Client: My target is a WbuC-family cupin fold metalloprotein from Bacteroides: MKIIGKSIVAEVHEKSRISERLRMNYNIHESLDEDIHKLLNSLQPETFMPIHRHLHPPKKETFVLLQGAIEVLQYDDNKNIVERHLMSGESGNIICEIMPGEWHSLRVLEPDTLILEIKKGPYIPFQDIDLLK

My starting design is a 66-residue minibinder: GLEEKVKEELKKDYSEEEIAYMFSTVKKVKEKYSSLEAAEEELAEKLAIYVRPSPKILSRLESLLR

Predicted structure:
């Protein structure tokens, strides 16, 4: 049994604040080859999140808001925003599921935002066609 | 070796997944281009889309193209 609590959360927030990326994950999965990937992602405002999709291979991705606030953005092939959803304690939206092939990004709205991300493994590096330039 | 040293340096700012993406990209570019200049240009372009590395980090990754 493994418990992830306030000390691990504080550590990952510290790392995200000083990172050049302004974000840092804590992998609950023990290797990139695991069948189920679960990770905490600590995010600061101004972090860069590319518009991307999970189509090669197809994967669903679930985001669970644990702290802070984000906007989840879905795009068409021309970078036009087609859906925009606020996730926060105030809005009451706490879980987002991204279907395979949906172009998406996140906008981080509060310092020390924390999400749980869940998706199928193994990790496979993005192909160029799954990153929207 | 040099590869392992670069991976350890990257852990400060990047996830294990992002590091895997960067090294996969270095490998693909190295295999695709015989010209070092062409390889460096393509590497910078591809990495800017997903990970957007600082000039310092990009320079470290470019050292692996040799």
């Amino acid at each position: 049994m493994k418990i992830i609590g306030k000390s691990i959360v504080a550590e990952v927030h510290e790392k995200s604040r000083i990172s050049e990326r302004l974000r840092m994950n804590y992998n609950i999965h023990e290797s990139l080859d695991e069948d189920i990937h679960k990770l905490l992602n600590s995010l600061q405002p101004e972090t860069f999140m590319p518009i991307h999709r999970h189509l090669h291979p197809p994967k669903k991705e679930t985001f669970v808001l644990l702290q802070g606030a984000i906007e989840v953005l879905q795009y068409d092939d021309n970078k036009n925003i087609v859906e925009r959803h606020l996730m926060s304690g105030e809005s009451g939206n706490i879980i987002c599921e991204i279907m395979p092939g949906e172009w998406h990004s996140l906008r981080v709205l509060e310092p020390d935002t924390l999400i749980l991300e869940i998706k199928k493994g193994p990790y496979i590096p993005f192909q160029d066609i799954d990153l929207l330039k | 070796g040099l590869e392992e040293k670069v991976k350890e340096e990257l852990k400060k700012d990047y996830s294990e997944e992002e590091i895997a993406y960067m090294f996969s990209t270095v490998k693909k570019v190295k295999e695709k281009y015989s010209s070092l200049e062409a390889a460096e240009e393509e590497l910078a372009e591809k990495l800017a889309i997903y990970v957007r590395p600082s000039p310092k980090i990009l320079s470290r990754l470019e050292s692996l193209l040799r």

How does it sit?

Consultant: The structures and effects here are computed, not measured, and real binding may differ. In the binder's second helix, Glu17 hydrogen-bonds to target Asn25, Asn27 and His29, Glu18 forms salt bridges with target Arg21 and Arg23, and Tyr21 rests on target Pro125 and Phe126. The third helix meets target Phe126, Asp128 and Leu131, while binder Asp13 and Ser54 contact target Glu20.

Client: Is predicted binding preserved, improved or reduced following Asp13→Glu in the binder?

Consultant: Greatly reduced. Asp13, in the first helix, hydrogen-bonds with target Ser19 and the backbone of target Glu20. Glutamate keeps the charge and adds a methylene, yet the variant has no reliable placement. The contacts don't reveal why.

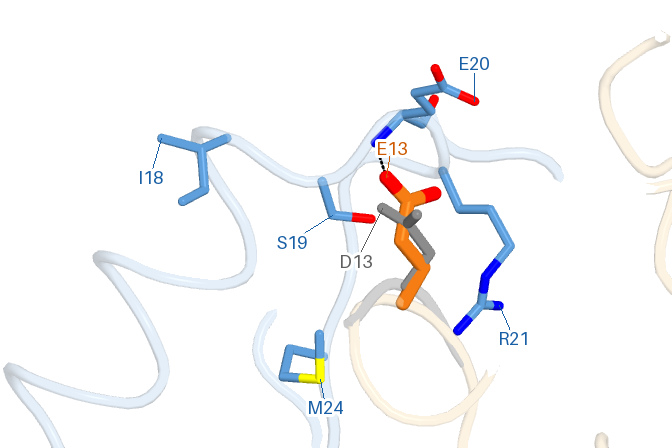
Binder Asp13→Glu near target Ser19, Glu20 and Arg21, with the old side chain gray, the new one orange and target residues blue. In every panel, a dashed line is a polar contact in that particular model; some don't hold up in repeat predictions, and the text doesn't count them.

Client: Is Tyr21→Phe favourable or unfavourable for binding?

Consultant: Unfavourable, by prediction. Tyr21 lies against target Pro125 and Phe126. Phenylalanine keeps the ring, but the binding mode becomes uncertain. The contacts don't explain why the hydroxyl should matter.

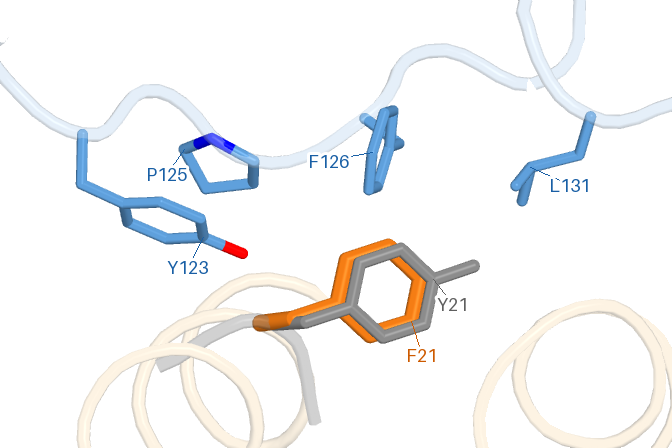
Binder Tyr21→Phe beside target Pro125 and Phe126.

Client: So if I introduce Ser15→Ile/Glu16→Phe/Glu18→Tyr, does binding go down?

Consultant: Yes, it is predicted to drop sharply. Originally, loop residue Ser15 grazes target Asn25, Glu16 leans on target Leu32, and Glu18 pairs with the target arginines. No convincing complex emerges afterwards. Losing the salt bridges is a plausible cause, though the substitutions cannot be separated.

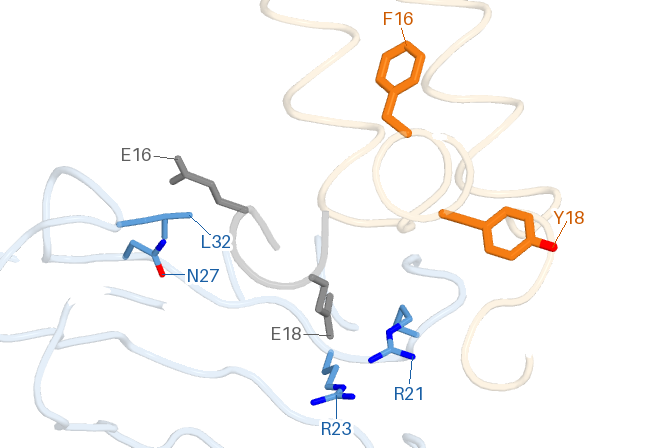
Binder Glu16→Phe/Glu18→Tyr overlaid on the earlier pose, near target Arg21, Arg23 and Leu32.

Client: Does Asp13→Glu/Tyr21→Trp/Ser24→Glu preserve, improve or reduce binding?

Consultant: It reduces predicted binding. Glu13 hydrogen-bonds to target Ser19 and Glu20, and Trp21 keeps the tyrosine's packing while adding a hydrogen bond to the backbone of target Phe126. However, binder position 24 loses its contact with target Pro125, and binder Glu17 its bond to target Asn25. A new hydrogen bond need not mean a net gain.

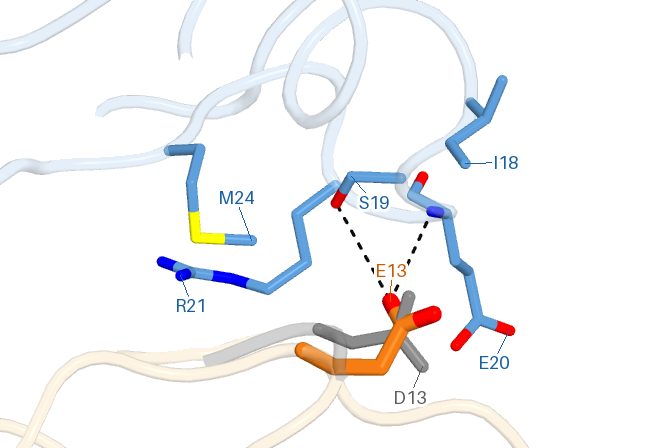
The binder's Asp13→Glu substitution near target Ser19, Glu20 and Arg21.

Client: Would you call Val51→Leu favourable or unfavourable?

Consultant: Favourable in the prediction, making this variant the current lead. Val51, in the third helix, makes a backbone hydrogen bond to target Arg21, whereas Leu51 only brushes target Phe48. Those contacts offer no clear reason for the gain.

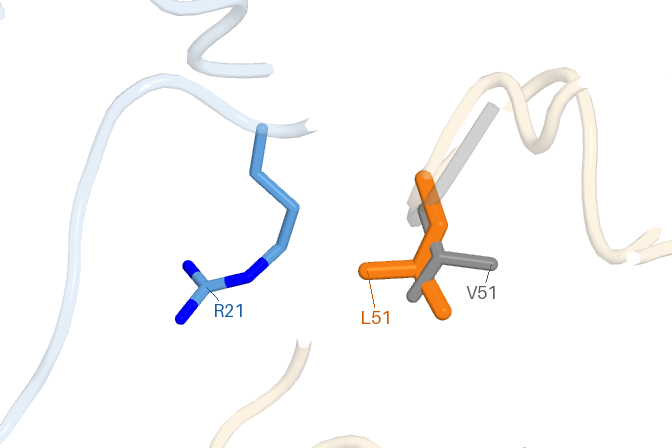
Binder Val51→Leu beside target Arg21.

Client: If I put Asp13→Glu/Tyr21→Trp/Leu51→Val into that lead, does binding go down?

Consultant: Yes, computed binding drops. Glu13 engages target Ser19, Glu20 and Arg21, and Trp21 adds contacts with target Leu131 and the Phe126 backbone. But Val51, only skimming target Arg21, reverses the helpful substitution, and binder Glu17 again loses target Asn25. Either could contribute.

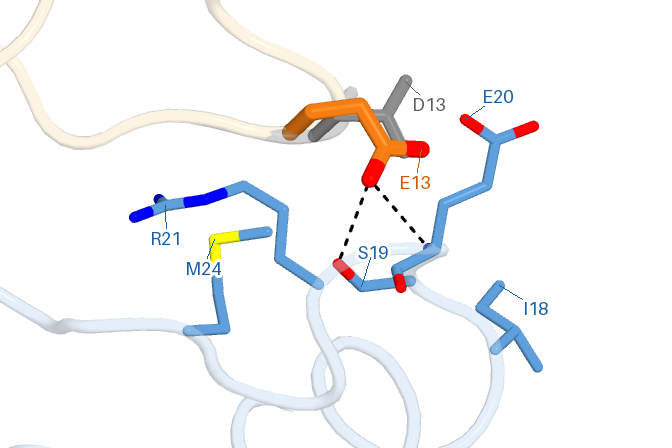
Binder Asp13→Glu among target Ser19, Glu20, Arg21 and Met24.

Client: Is binding preserved, improved or reduced following Ile57→Thr?

Consultant: Improved, as modelled, so the current lead now carries Leu51 and Thr57. In the fourth helix, Ile57 hardly reaches target Glu20, while threonine hydrogen-bonds to it. Binder Tyr14 also settles against that glutamate. A small hydroxyl-bearing side chain probably suits this acidic neighbour better than a hydrocarbon does.

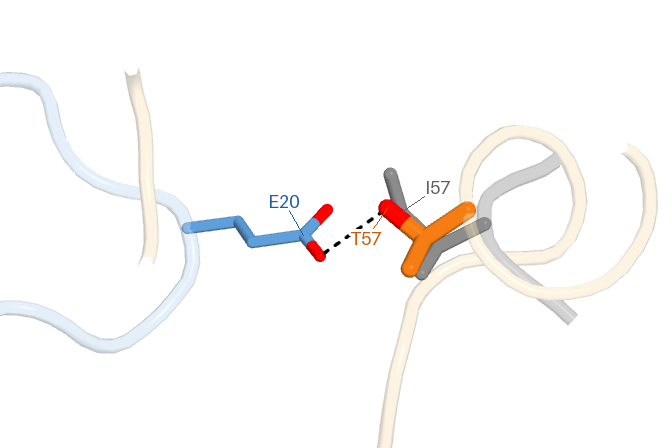
Binder Ile57→Thr beside target Glu20.

Client: Tell me whether Asp13→Phe is favourable or unfavourable.

Consultant: It is expected to be unfavourable. Phe13 retains the backbone bond to target Ser19 but gives up aspartate's hydrogen bond and packing with target Glu20. Those losses seem to outweigh new packing of binder Glu18 against target Arg21.

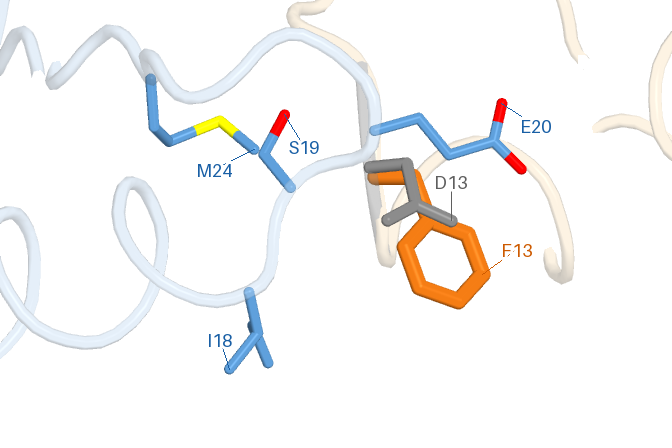
Binder Asp13→Phe near target Ser19 and Glu20.

Client: With Glu17→Met/Glu18→Arg/Leu51→Asp, does binding fall?

Consultant: Yes, steeply in the prediction, leaving no dependable pose. Methionine cannot reproduce Glu17's hydrogen bonds, Arg18 puts a positive charge where glutamate paired with target Arg21, and Asp51 replaces a leucine that, in the current lead, rests on that same arginine. Any of these might be responsible.

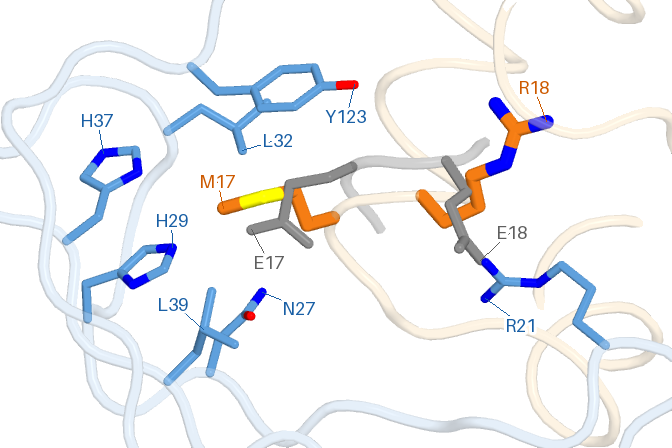
Binder Glu17→Met/Glu18→Arg near target Arg21, Asn27, His29 and Tyr123.

Client: Does Leu51→Arg alone preserve, improve or reduce binding?

Consultant: It greatly reduces modelled binding. Leu51 contacts target Arg21 through packing and a backbone hydrogen bond, while the arginine variant cannot be placed with confidence. Repulsion between the positive side chains may play a part.

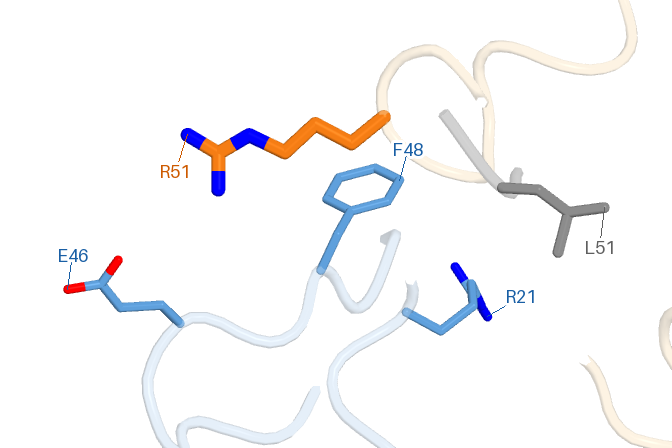
Binder Leu51→Arg overlaid on the earlier pose, near target Arg21, Glu46 and Phe48.

Client: Is Tyr14→Asp favourable or unfavourable?

Consultant: Strongly unfavourable, by prediction. This loop tyrosine hydrogen-bonds to target Glu20 and lies against both it and target Arg21. With aspartate, no clear binding mode remains, probably because the ring's packing disappears and another negative charge approaches that glutamate.

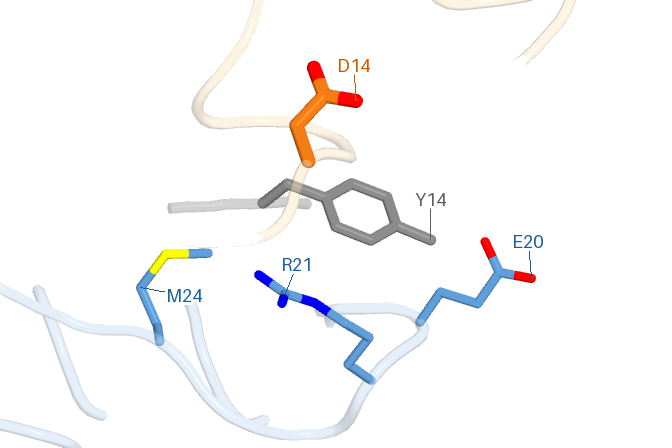
Binder Tyr14→Asp near target Glu20, Arg21 and Met24.

Client: So if I introduce Lys12→Glu/Glu17→Asp/Tyr50→Val, does binding go down?

Consultant: Yes, a large drop is predicted. The shorter Asp17 still holds target Tyr123 but loses target Asn25, Asn27, His29 and Leu32. In the third helix, Val50 keeps target Leu131 but loses target Pro50 and Phe126. Binder position 12 only grazes target Met24 either way, so lost reach at 17 and 50 is the likelier explanation.

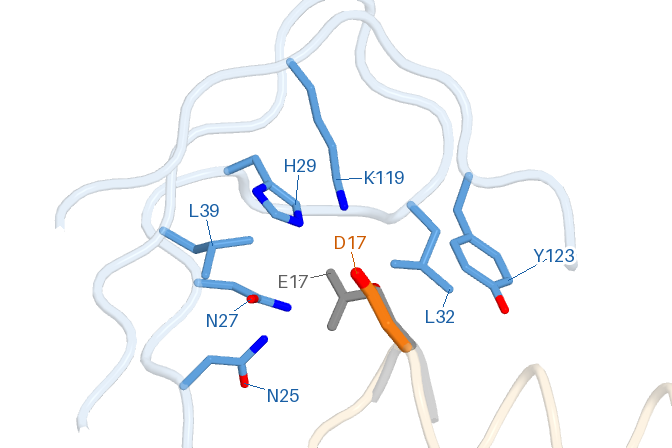
Binder Glu17→Asp near target Asn25, Asn27, His29 and Tyr123.

Client: Is binding preserved, improved or reduced after Glu17→Leu?

Consultant: Greatly reduced, as computed, with no trustworthy placement. Leucine might pack against target Leu32 and Tyr123 as glutamate does, but its side chain cannot hydrogen-bond to target Asn25, Asn27 or His29. This single substitution suggests that the polar network is an anchor.

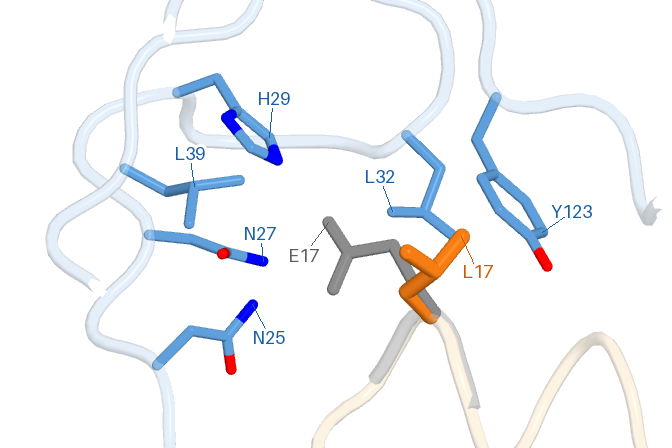
Binder Glu17→Leu overlaid on the earlier pose, near target Asn25, Asn27, His29 and Leu32.

Client: And Glu18→Lys/Lys46→Ile/Leu51→Met, favourable or unfavourable?

Consultant: Very unfavourable in the prediction, with no settled binding mode. Two salt bridges can no longer form: binder Glu18 with target Arg21, and binder Lys46 with target Asp128. That probably hurts, though replacing the leucine beside target Arg21 could also contribute.

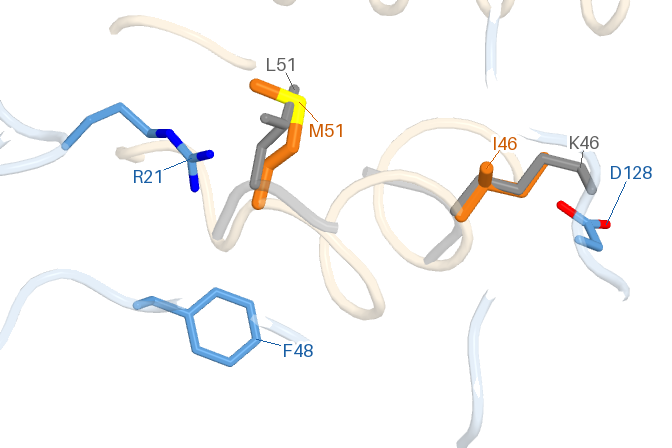
Binder Lys46→Ile/Leu51→Met overlaid on the earlier pose, near target Arg21, Phe48 and Asp128.

Client: If I introduce Asp13→Asn, does binding go down?

Consultant: Yes, it is expected to drop. Asparagine keeps the contacts with target Ser19 and Glu20 and removes a negative charge beside the latter. That looks helpful on paper, so the contacts leave this result unexplained.

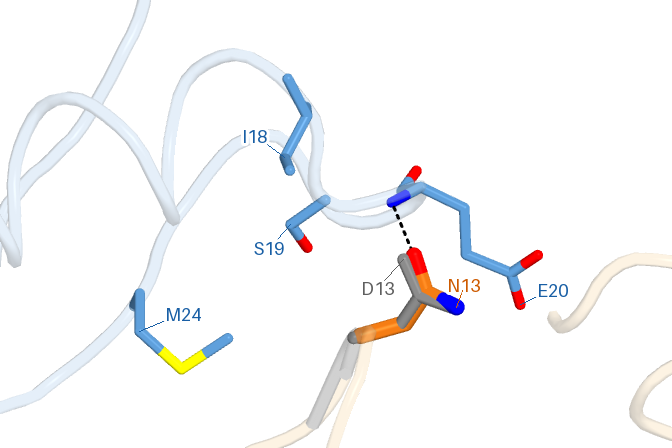
Binder Asp13→Asn near target Ser19 and Glu20.

Client: Is binding preserved, improved or reduced following Glu17→Met/Ala20→Val/Arg52→Glu?

Consultant: Predicted binding is greatly reduced, and the pose becomes unreliable. In the current lead, Ala20 sits against target Tyr123 and loop residue Arg52 against target Phe48. Changing either could matter, but losing Glu17's hydrogen bonds is the likeliest cause, given the result with leucine there.

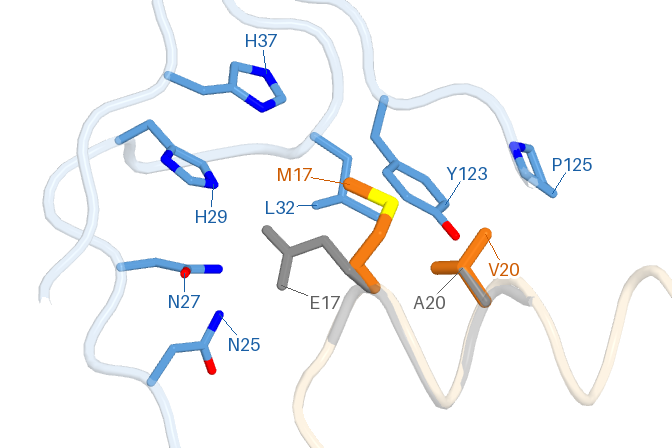
Binder Glu17→Met/Ala20→Val overlaid on the earlier pose, near target Asn25, Asn27, His29 and Tyr123.

Client: Is Ser15→Asn/Ser24→Tyr/Tyr50→Met favourable or unfavourable?

Consultant: Favourable, as modelled, and this variant becomes the current lead. Asn15 and Tyr24 keep the serines' contacts with target Asn25 and Pro125, respectively. Met50 holds target Phe126 and Leu131 but releases target Pro50, and binder Leu51 stops resting on target Arg21. A tyrosine ring may cover Pro125 better than serine does, but no single substitution can take the credit.

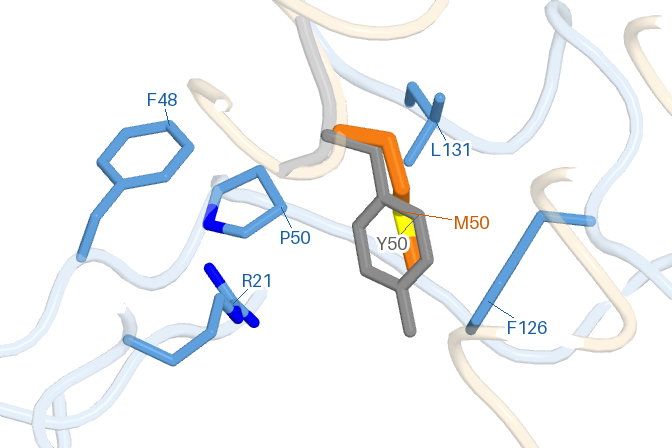
Binder Tyr50→Met near target Pro50, Phe126 and Leu131.

Client: Which design is best overall?

Consultant: That last lead, carrying Ser15→Asn/Ser24→Tyr/Tyr50→Met/Val51→Leu/Ile57→Thr. It is predicted to be far better than the start, with a confidently modelled interface. Its sequence is: GLEEKVKEELKKDYNEEEIAYMFYTVKKVKEKYSSLEAAEEELAEKLAIMLRPSPKTLSRLESLLR

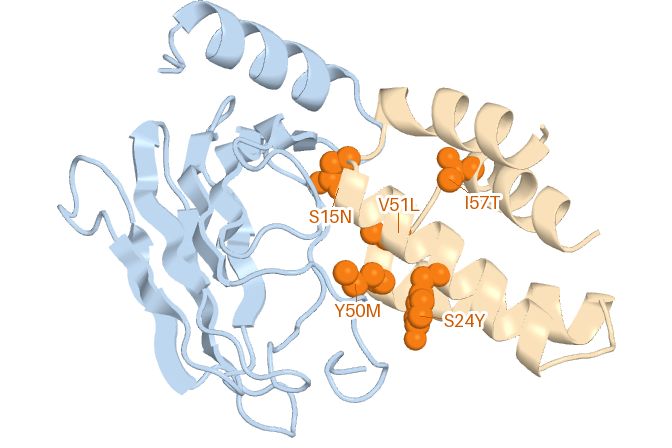
The final complex, with the target pale blue, the binder pale orange and the side chains that differ from the start as orange spheres.

Client: What does this target want from a binder?

Consultant: The predictions favour glutamate at binder position 17, long and polar enough to bond with target Asn25, Asn27 and His29. Around target Glu20 and Arg21, they favour binder Asp13, Tyr14, Leu51 and a hydroxyl at 57. The patch of target Pro125, Phe126 and Leu131 appears to suit tyrosines at binder 21 and 24 and a long hydrophobic side chain at 50. The salt bridges from binder Glu18 and Lys46 look worth keeping, although positions 18, 24, 46 and 50 change only in combinations.

They argue against shortening binder Glu17 or making it hydrophobic, placing an acid at 14 or a charge at 51, and even conservative swaps at 13 and 21.